# Mutations in a nanobody designed against a MIP18 family-like protein

The target was the MIP18 family-like domain-containing protein from Furfurilactobacillus.

Target sequence: MDELDQVSIYNSTITRVMECLSHVVDPELGVDVINLGLIYDVKINDRNCDIEMTLTNMGCPCANELVANVKRVVRTLYELDNVTVNLVSTPVWTRERMTRIARISLGV

Starting nanobody, numbered sequentially along the chain: QVQLQESGGGLVQAGGSLRLSCAASGRSFGTRGMGWFRQAPGKEREFVATIGAIGSTTYYTDSVKGRFTISRDNAKNTVYLQMNSLKPDDTAVYYCAASRLLNGDSPRPSEYDYWGQGTQVTVSS

Here is the predicted structure of the unmutated complex.
Amino acid sequence: MDELDQVSIYNSTITRVMECLSHVVDPELGVDVINLGLIYDVKINDRNCDIEMTLTNMGCPCANELVANVKRVVRTLYELDNVTVNLVSTPVWTRERMTRIARISLGV
Amino acid sequence: QVQLQESGGGLVQAGGSLRLSCAASGRSFGTRGMGWFRQAPGKEREFVATIGAIGSTTYYTDSVKGRFTISRDNAKNTVYLQMNSLKPDDTAVYYCAASRLLNGDSPRPSEYDYWGQGTQVTVSS
């Protein structure tokens, strides 16, 4: 398997992770974490997936449940053994990170 | 981190069709929104279409709606622009771009960190 095939496989697996994450909805806003721009990074090393994410408000009491849901949906992928979620406050989330469709849906 | 190369441009008669391809490399393709932009001689680069990382969301500039279709195949690390009913006003160099933000879909060129070299599309009357 050459380097280009390895990159293609990596990006296909990342796409499946992103598809899983699109089902995780922020309960206050009713928009999924991908469209809200809450996922800052997704990396796979071997069979370990490391996700960096934030919240629209770092004081949200929903933080633990949202993180747990992120882990739960991504763990369903057969390509992965472990999923780690790192909740970060930097860079600060702003509404510019939302997709255009999410901004329209929320009226912002 | 992502390298982009466009292909599929050429000369075509008005009313004709072309399909542009953008081959991507690197490990960031699957998380990036992608866009097509174009630049005619003496004009600023303008937005044509965007597609989200998952491929389910698209957005088009008004002048190409109903004629152009953006799509992506993440397994092949490729983004496409199917251009139908071409008009002389579509003549431009077409550029593929990858968003600065994860899953970004902005029509603004400043929101894109990676750009291809461009492919020329010429539509004759």

All structures and binding outcomes described here were computed rather than measured.

1. The mutation L102H replaced a CDR3 leucine that lay against target Met18, Ile39 and Asp41. The mutant came out behind the starting design in the prediction. Histidine hydrogen-bonded to the backbone of target Ile39 and Tyr40, but CDR1 lost its backbone hydrogen bonds to target Asn11. A polar ring may fit this partly hydrophobic patch only at the expense of contacts elsewhere.

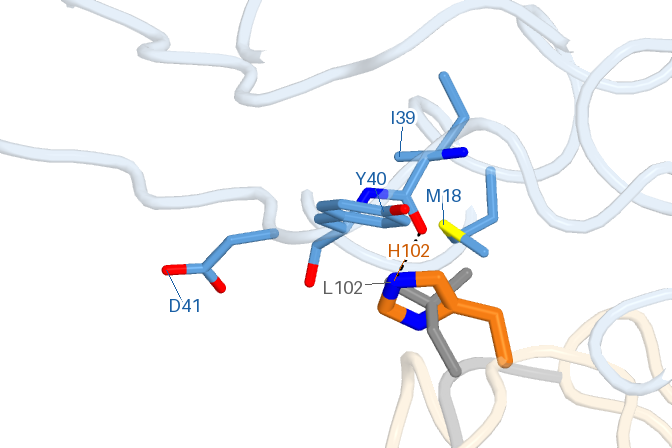
L102H with target Met18, Ile39, Tyr40 and Asp41; the old side chain is gray, the new one orange and the target blue. Dashes in these pictures mark polar contacts in a single prediction; the text goes by what most predictions agree on, which may be fewer bonds.

2. G33T in CDR1 was combined with N103S and D105N in CDR3. Binder Gly33 had no stable contact, Asn103 touched target Ile34, and Asp105 met target Thr99 and Arg100, hydrogen-bonding to the latter's backbone. The prediction put this mutant far behind. It could not be placed reliably on the target, and no single mutation could be blamed.

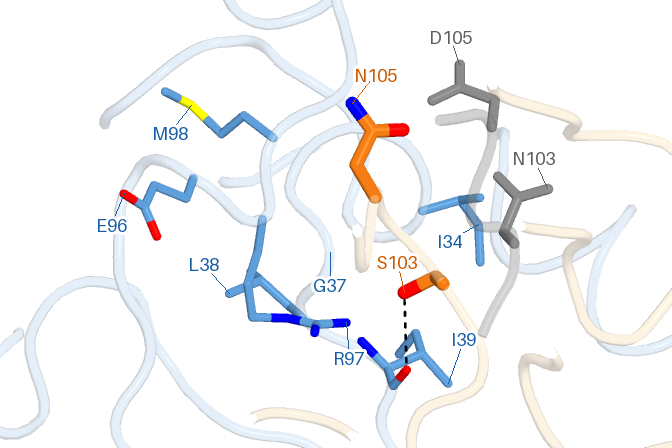
N103S and D105N near target Ile34, Ile39 and Arg97.

3. G30A and G33A added methyl groups to CDR1, while N103I changed the residue beside target Ile34. Of the glycines, only Gly30 had a steady contact, a backbone hydrogen bond to target Asn11. This mutant came out far behind, with its computed position uncertain. Lost glycine flexibility or the missing Asn103 amide could have been responsible.

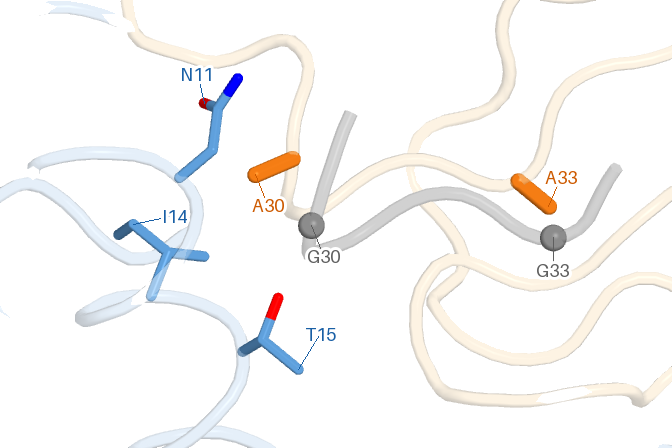
G30A and G33A with target Asn11, Ile14 and Thr15.

4. S28E altered a CDR1 serine that only grazed target Asn11. The mutant came out ahead in the prediction and became the running best. The glutamate found no lasting partner; binder Asp105 gained a hydrogen bond to the backbone of target Ile101, while binder Phe29 lost its bond to target Asn11. These contacts did not clearly explain the gain.

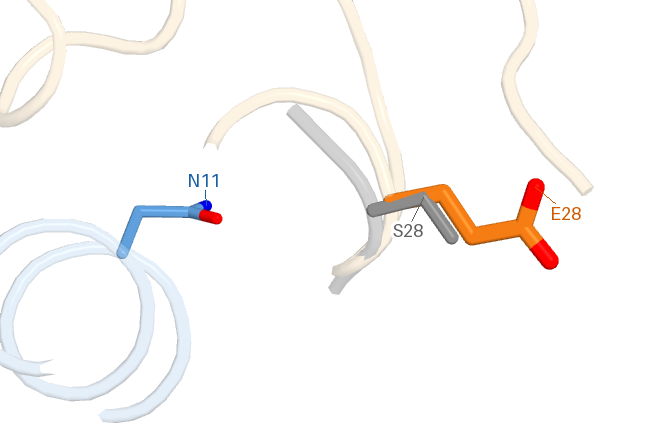
S28E beside target Asn11.

5. T31A shortened a CDR1 threonine resting on target Ile14 and Met18. In the prediction it fell behind the running best. Alanine reached the methionine but not the isoleucine, and small gains at binder Phe29 and Thr57 did not compensate. The larger threonine probably covered this hydrophobic face of the helix more fully.

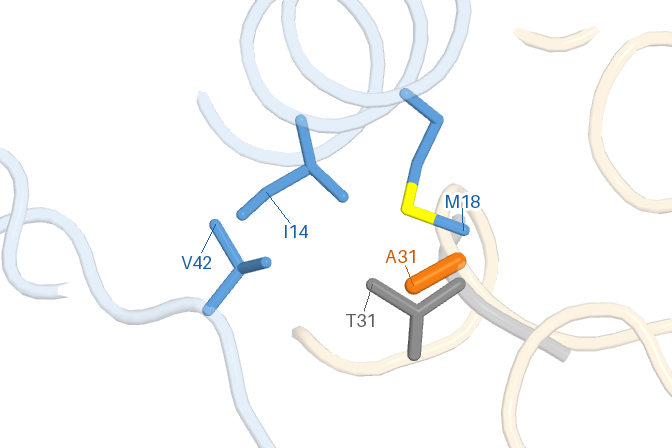
T31A with target Ile14, Met18 and Val42.

6. R27V, Y59E and D105W changed one residue in each CDR. Binder Arg27 had lain on target Tyr10, Tyr59 on target Arg100, and Asp105 had bonded to the backbone of target Arg100 and Ile101. The mutant came out far behind, and no dependable binding arrangement was predicted. Tryptophan cannot accept hydrogen bonds as a carboxylate does, although its effect was not isolated.

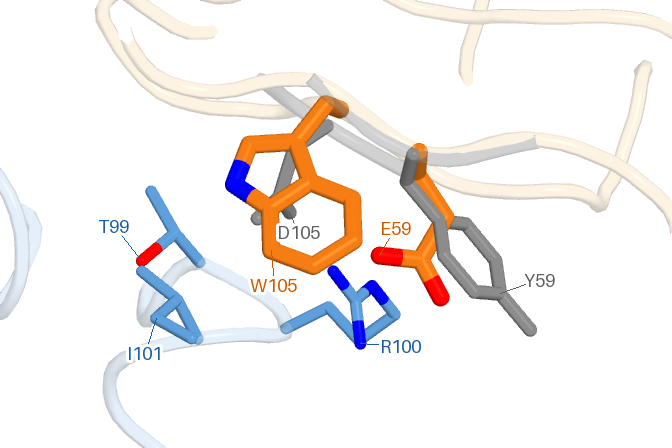
D105W and Y59E, overlaid on the earlier design's pose, with target Thr99, Arg100 and Ile101.

7. R27K, G30S and Y59M replaced the binder residues contacting target Tyr10, Asn11 and Arg100, respectively. Together they came out far behind in the prediction. Each new residue kept its partner, and Ser30 also reached target Ile14, which binder Thr31 no longer touched. Crowding in CDR1 or loss of the aromatic ring at position 59 may have contributed.

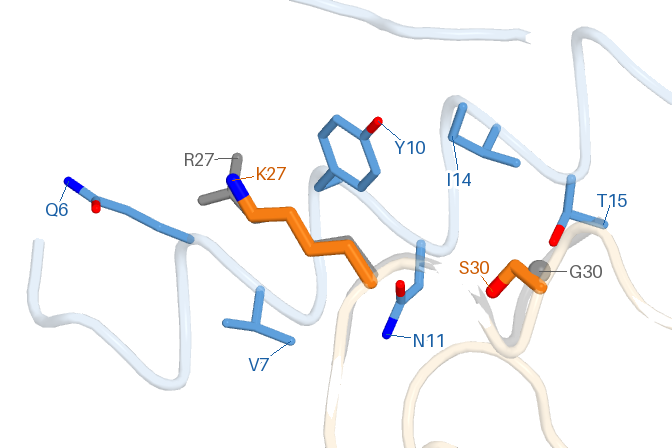
G30S and R27K near target Tyr10, Asn11 and Ile14.

8. In CDR2, A53Y enlarged a residue that just brushed target Met18, and Y59D replaced the ring against target Arg100. The prediction left the pair far behind. Binder Tyr53 covered target Ile14, Thr15 and Met18, hydrogen-bonding to the threonine, and Asp59 formed a salt bridge with target Arg100. However, framework Ala75 and Asn77 lost their hydrogen bonds to target Ser8 and Asn11, respectively, suggesting that the added bulk disturbed the fit.

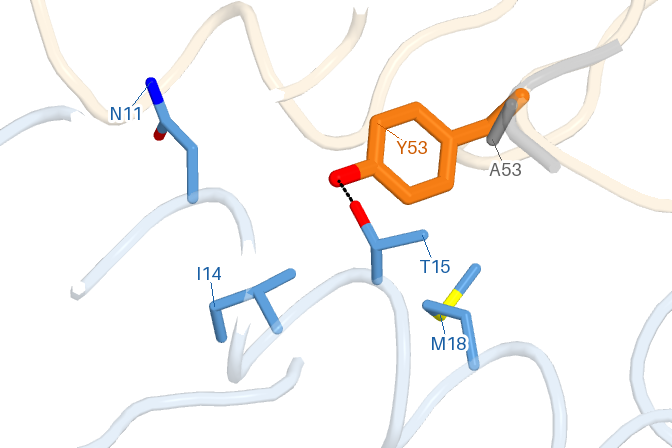
A53Y with target Asn11, Ile14, Thr15 and Met18.

9. L101P and D105N changed the CDR3 leucine against target Arg97 and the aspartate bonded to the backbone of target Arg100 and Ile101. This mutant came out far behind and had no trustworthy predicted orientation. Proline may have distorted the loop, while a neutral amide may have held the target backbone less well.

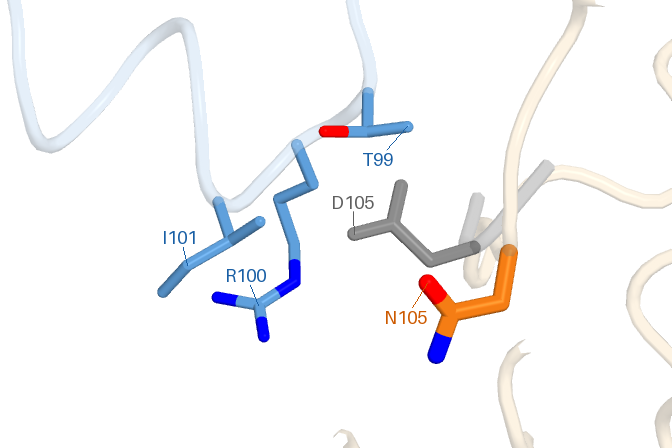
D105N, overlaid on the earlier design's pose, with target Thr99, Arg100 and Ile101.

10. I54V trimmed the CDR2 residue on target Met18 and Glu19, and D105I removed the carboxylate beside target Arg100 and Ile101. The outcome was far behind the running best, without a credible modelled complex. Every replacement of binder Asp105 had ended this way, implying a role in anchoring CDR3, though it was never mutated alone.

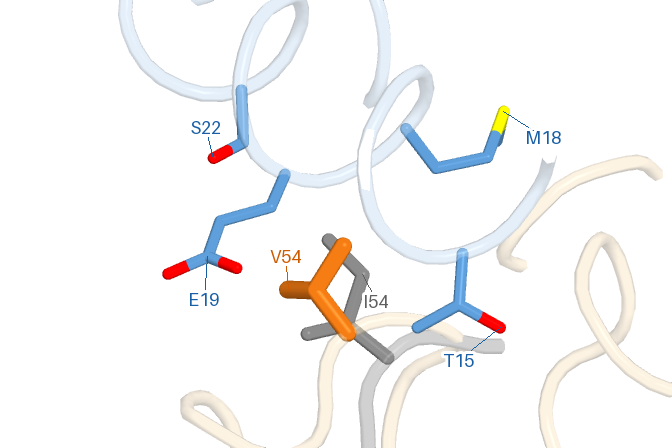
I54V with target Thr15, Met18, Glu19 and Ser22.

11. N103T replaced a CDR3 asparagine that touched target Ile34 and, in the running best, hydrogen-bonded to target Asn35. On its own, it came out far behind in the prediction. Threonine kept the Ile34 contact but not the bond, and binder Thr31, Ile54 and Asp105 also lost contacts. The amide's reach and geometry appeared to matter, consistent with the earlier serine and isoleucine mutants.

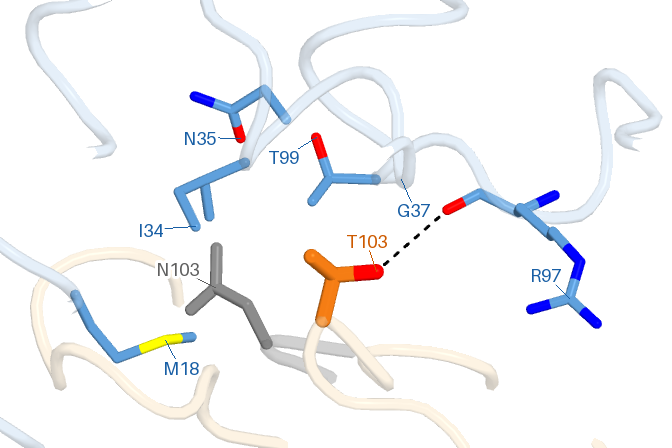
N103T near target Ile34, Asn35 and Arg97.

12. I54N put a polar side chain where isoleucine had covered target Met18 and Glu19. The prediction placed it far behind. Asparagine hydrogen-bonded to the glutamate but gave up the methionine. An exposed hydrogen bond, competing with water, was probably a poor exchange for hydrophobic packing.

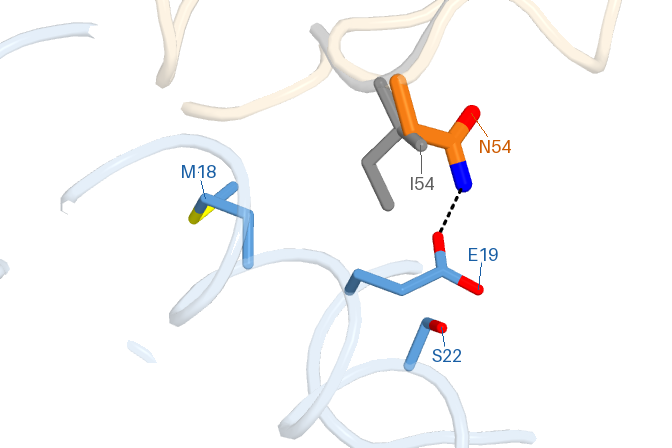
I54N with target Met18, Glu19 and Ser22.

13. T31S, I54D and L101A were introduced together. Binder Thr31 had touched target Ile14 and Met18, Ile54 target Met18 and Glu19, and Leu101 target Arg97. The mutant came out far behind, and the modelled nanobody shifted. Binder Ser31 kept only the methionine, Asp54 had no steady partner, and Ala101 met target Gly37. A new salt bridge from binder Arg32 to target Asp41 apparently could not offset the lost hydrophobic surface.

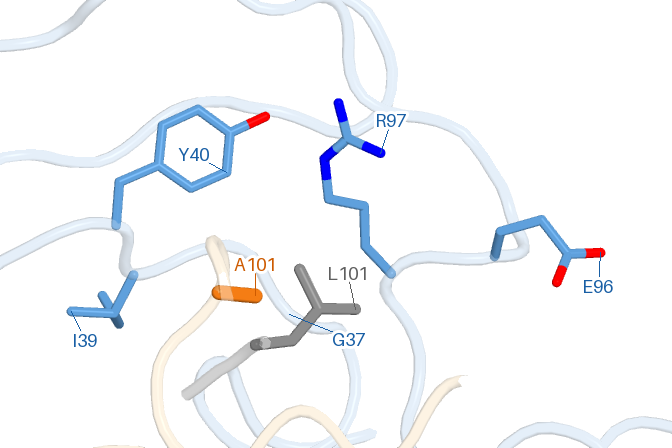
L101A near target Gly37, Ile39 and Arg97.

14. E28S restored serine where glutamate had made no stable contact, and L101P replaced the leucine against target Arg97. This combination finished far behind in the prediction. Binder Ser28 formed a backbone hydrogen bond to target Asn11, but Pro101 disengaged and Asn103 left target Ile34. Proline plausibly reshaped CDR3, although the reversion also undid an earlier gain.

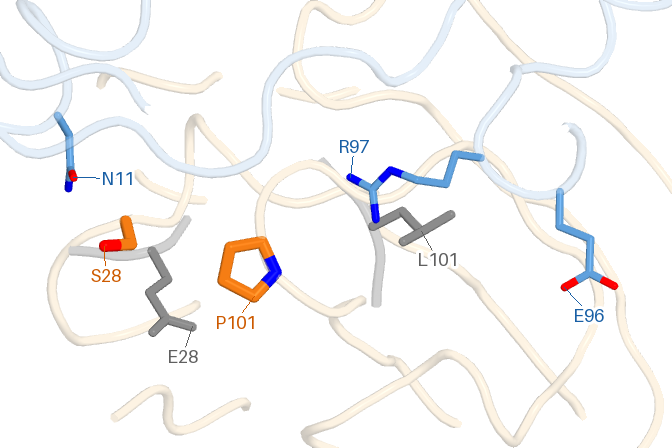
E28S and L101P with target Asn11, Glu96 and Arg97.

15. R27K changed the CDR1 arginine on target Tyr10, and L102V the CDR3 leucine, which now touched target Ile39 and Tyr40. The mutant came out ahead in the prediction and became the running best. Lysine stayed on target Tyr10, while valine contacted target Met18 as well as Ile39 and Tyr40. Its compact hydrophobic shape may have suited that patch, but neither mutation was tested alone.

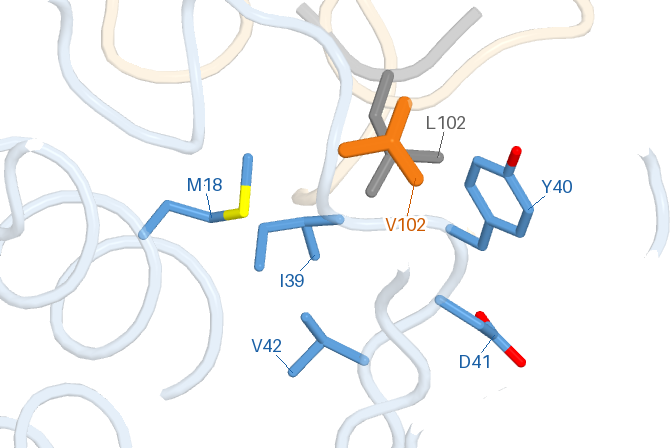
L102V with target Met18, Ile39, Tyr40, Asp41 and Val42.

16. F29Y, Y59F and V102K altered the binder residues against target Asn11, Arg100 and the Met18 patch, respectively. The prediction put them behind the running best. Both aromatic replacements kept their partners, but lysine only skimmed the patch, and framework Asn77 lost its bond to target Asn11. A long, charged side chain probably fitted less snugly than valine.

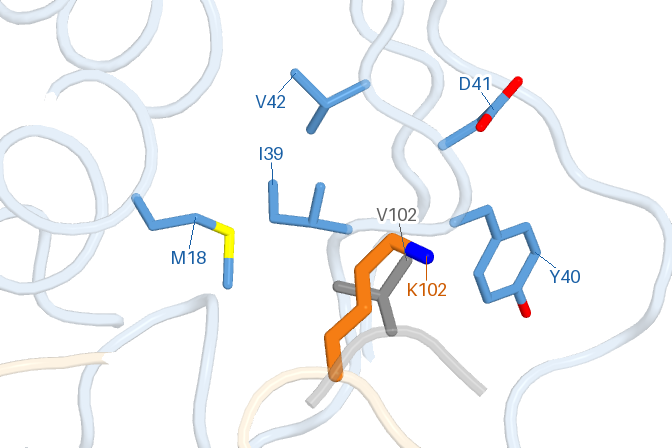
V102K with target Met18, Ile39, Tyr40, Asp41 and Val42.

17. T57Y enlarged a CDR2 threonine then without a steady partner, and V102I extended the valine on target Met18, Ile39 and Tyr40. This mutant came out behind in the prediction. Binder Tyr57 reached target Ile101, while Ile102 touched target Met18 and Asp41 but left Ile39 and Tyr40. The extra carbon may have spoiled the fit, though the two effects were not separated.

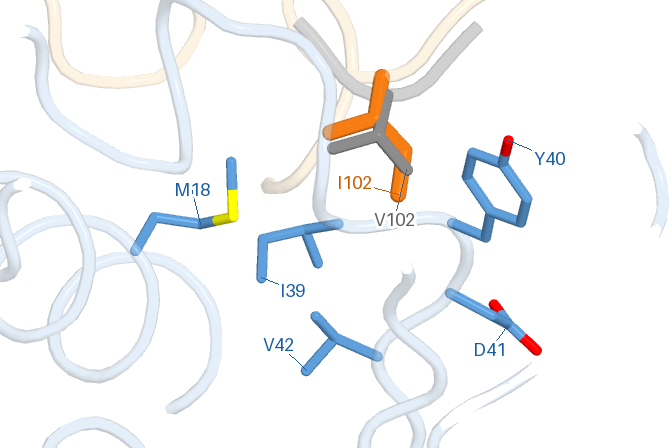
V102I with target Met18, Ile39, Tyr40, Asp41 and Val42.

18. G26F and E28G in CDR1 were combined with T57Y. Binder Gly26 had bonded to target Asn11 through its backbone, Glu28 had scarcely reached that residue, and Thr57 had no stable partner. The mutant came out ahead in the prediction and became the running best. The backbones of binder Phe26, Gly28 and Phe29 bonded to target Asn11, although Gly30 no longer did, and Tyr57 lay on target Ile101. Glycine may have eased the loop around the asparagine, but credit could not be divided.

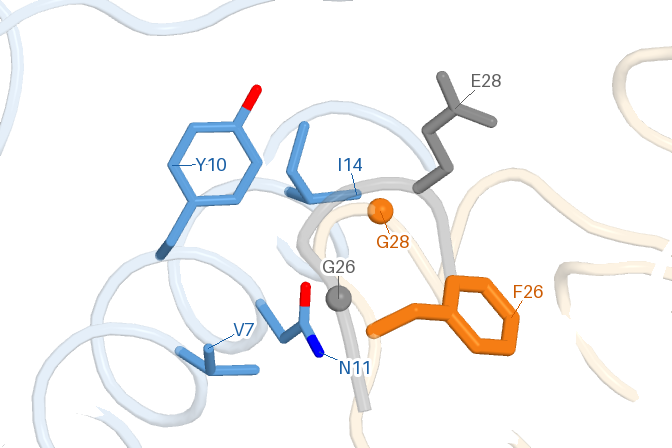
G26F and E28G with target Val7, Tyr10, Asn11 and Ile14.

This last mutant was the best overall, far ahead of the start and with a confidently predicted interface. It carried G26F, R27K, S28G, T57Y and L102V.

Final sequence: QVQLQESGGGLVQAGGSLRLSCAASFKGFGTRGMGWFRQAPGKEREFVATIGAIGSYTYYTDSVKGRFTISRDNAKNTVYLQMNSLKPDDTAVYYCAASRLVNGDSPRPSEYDYWGQGTQVTVSS

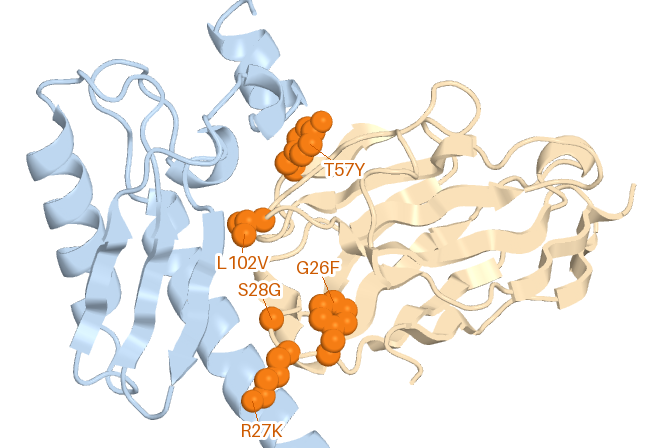
The final complex, with the target pale blue, the binder pale orange and side chains differing from the start as orange spheres.

The predictions favored a CDR1 backbone that hydrogen-bonded to target Asn11, supported by framework Asn77, with binder Lys27 against target Val7 and Tyr10. Around target Met18 they favored modestly sized, largely hydrophobic side chains: binder Thr31 toward target Ile14, Ile54 on the helix, and Val102 toward target Ile39. Further along, they favored binder Asn103 beside target Ile34 and Asp105 at the backbone of target Arg100. Tyrosines at binder positions 57 and 59 covered target Ile101 and Arg100, although neither was tested in isolation.

The predictions argued against shrinking binder Thr31, placing polar or charged residues at positions 54 and 102, and replacing Asn103. On evidence from combined mutations only, they also disfavored replacing Gly30 or Asp105, adding bulk at position 53 and introducing proline at position 101. New hydrogen bonds and salt bridges did not rescue mutants that gave up hydrophobic packing or disturbed the contacts around target Asn11.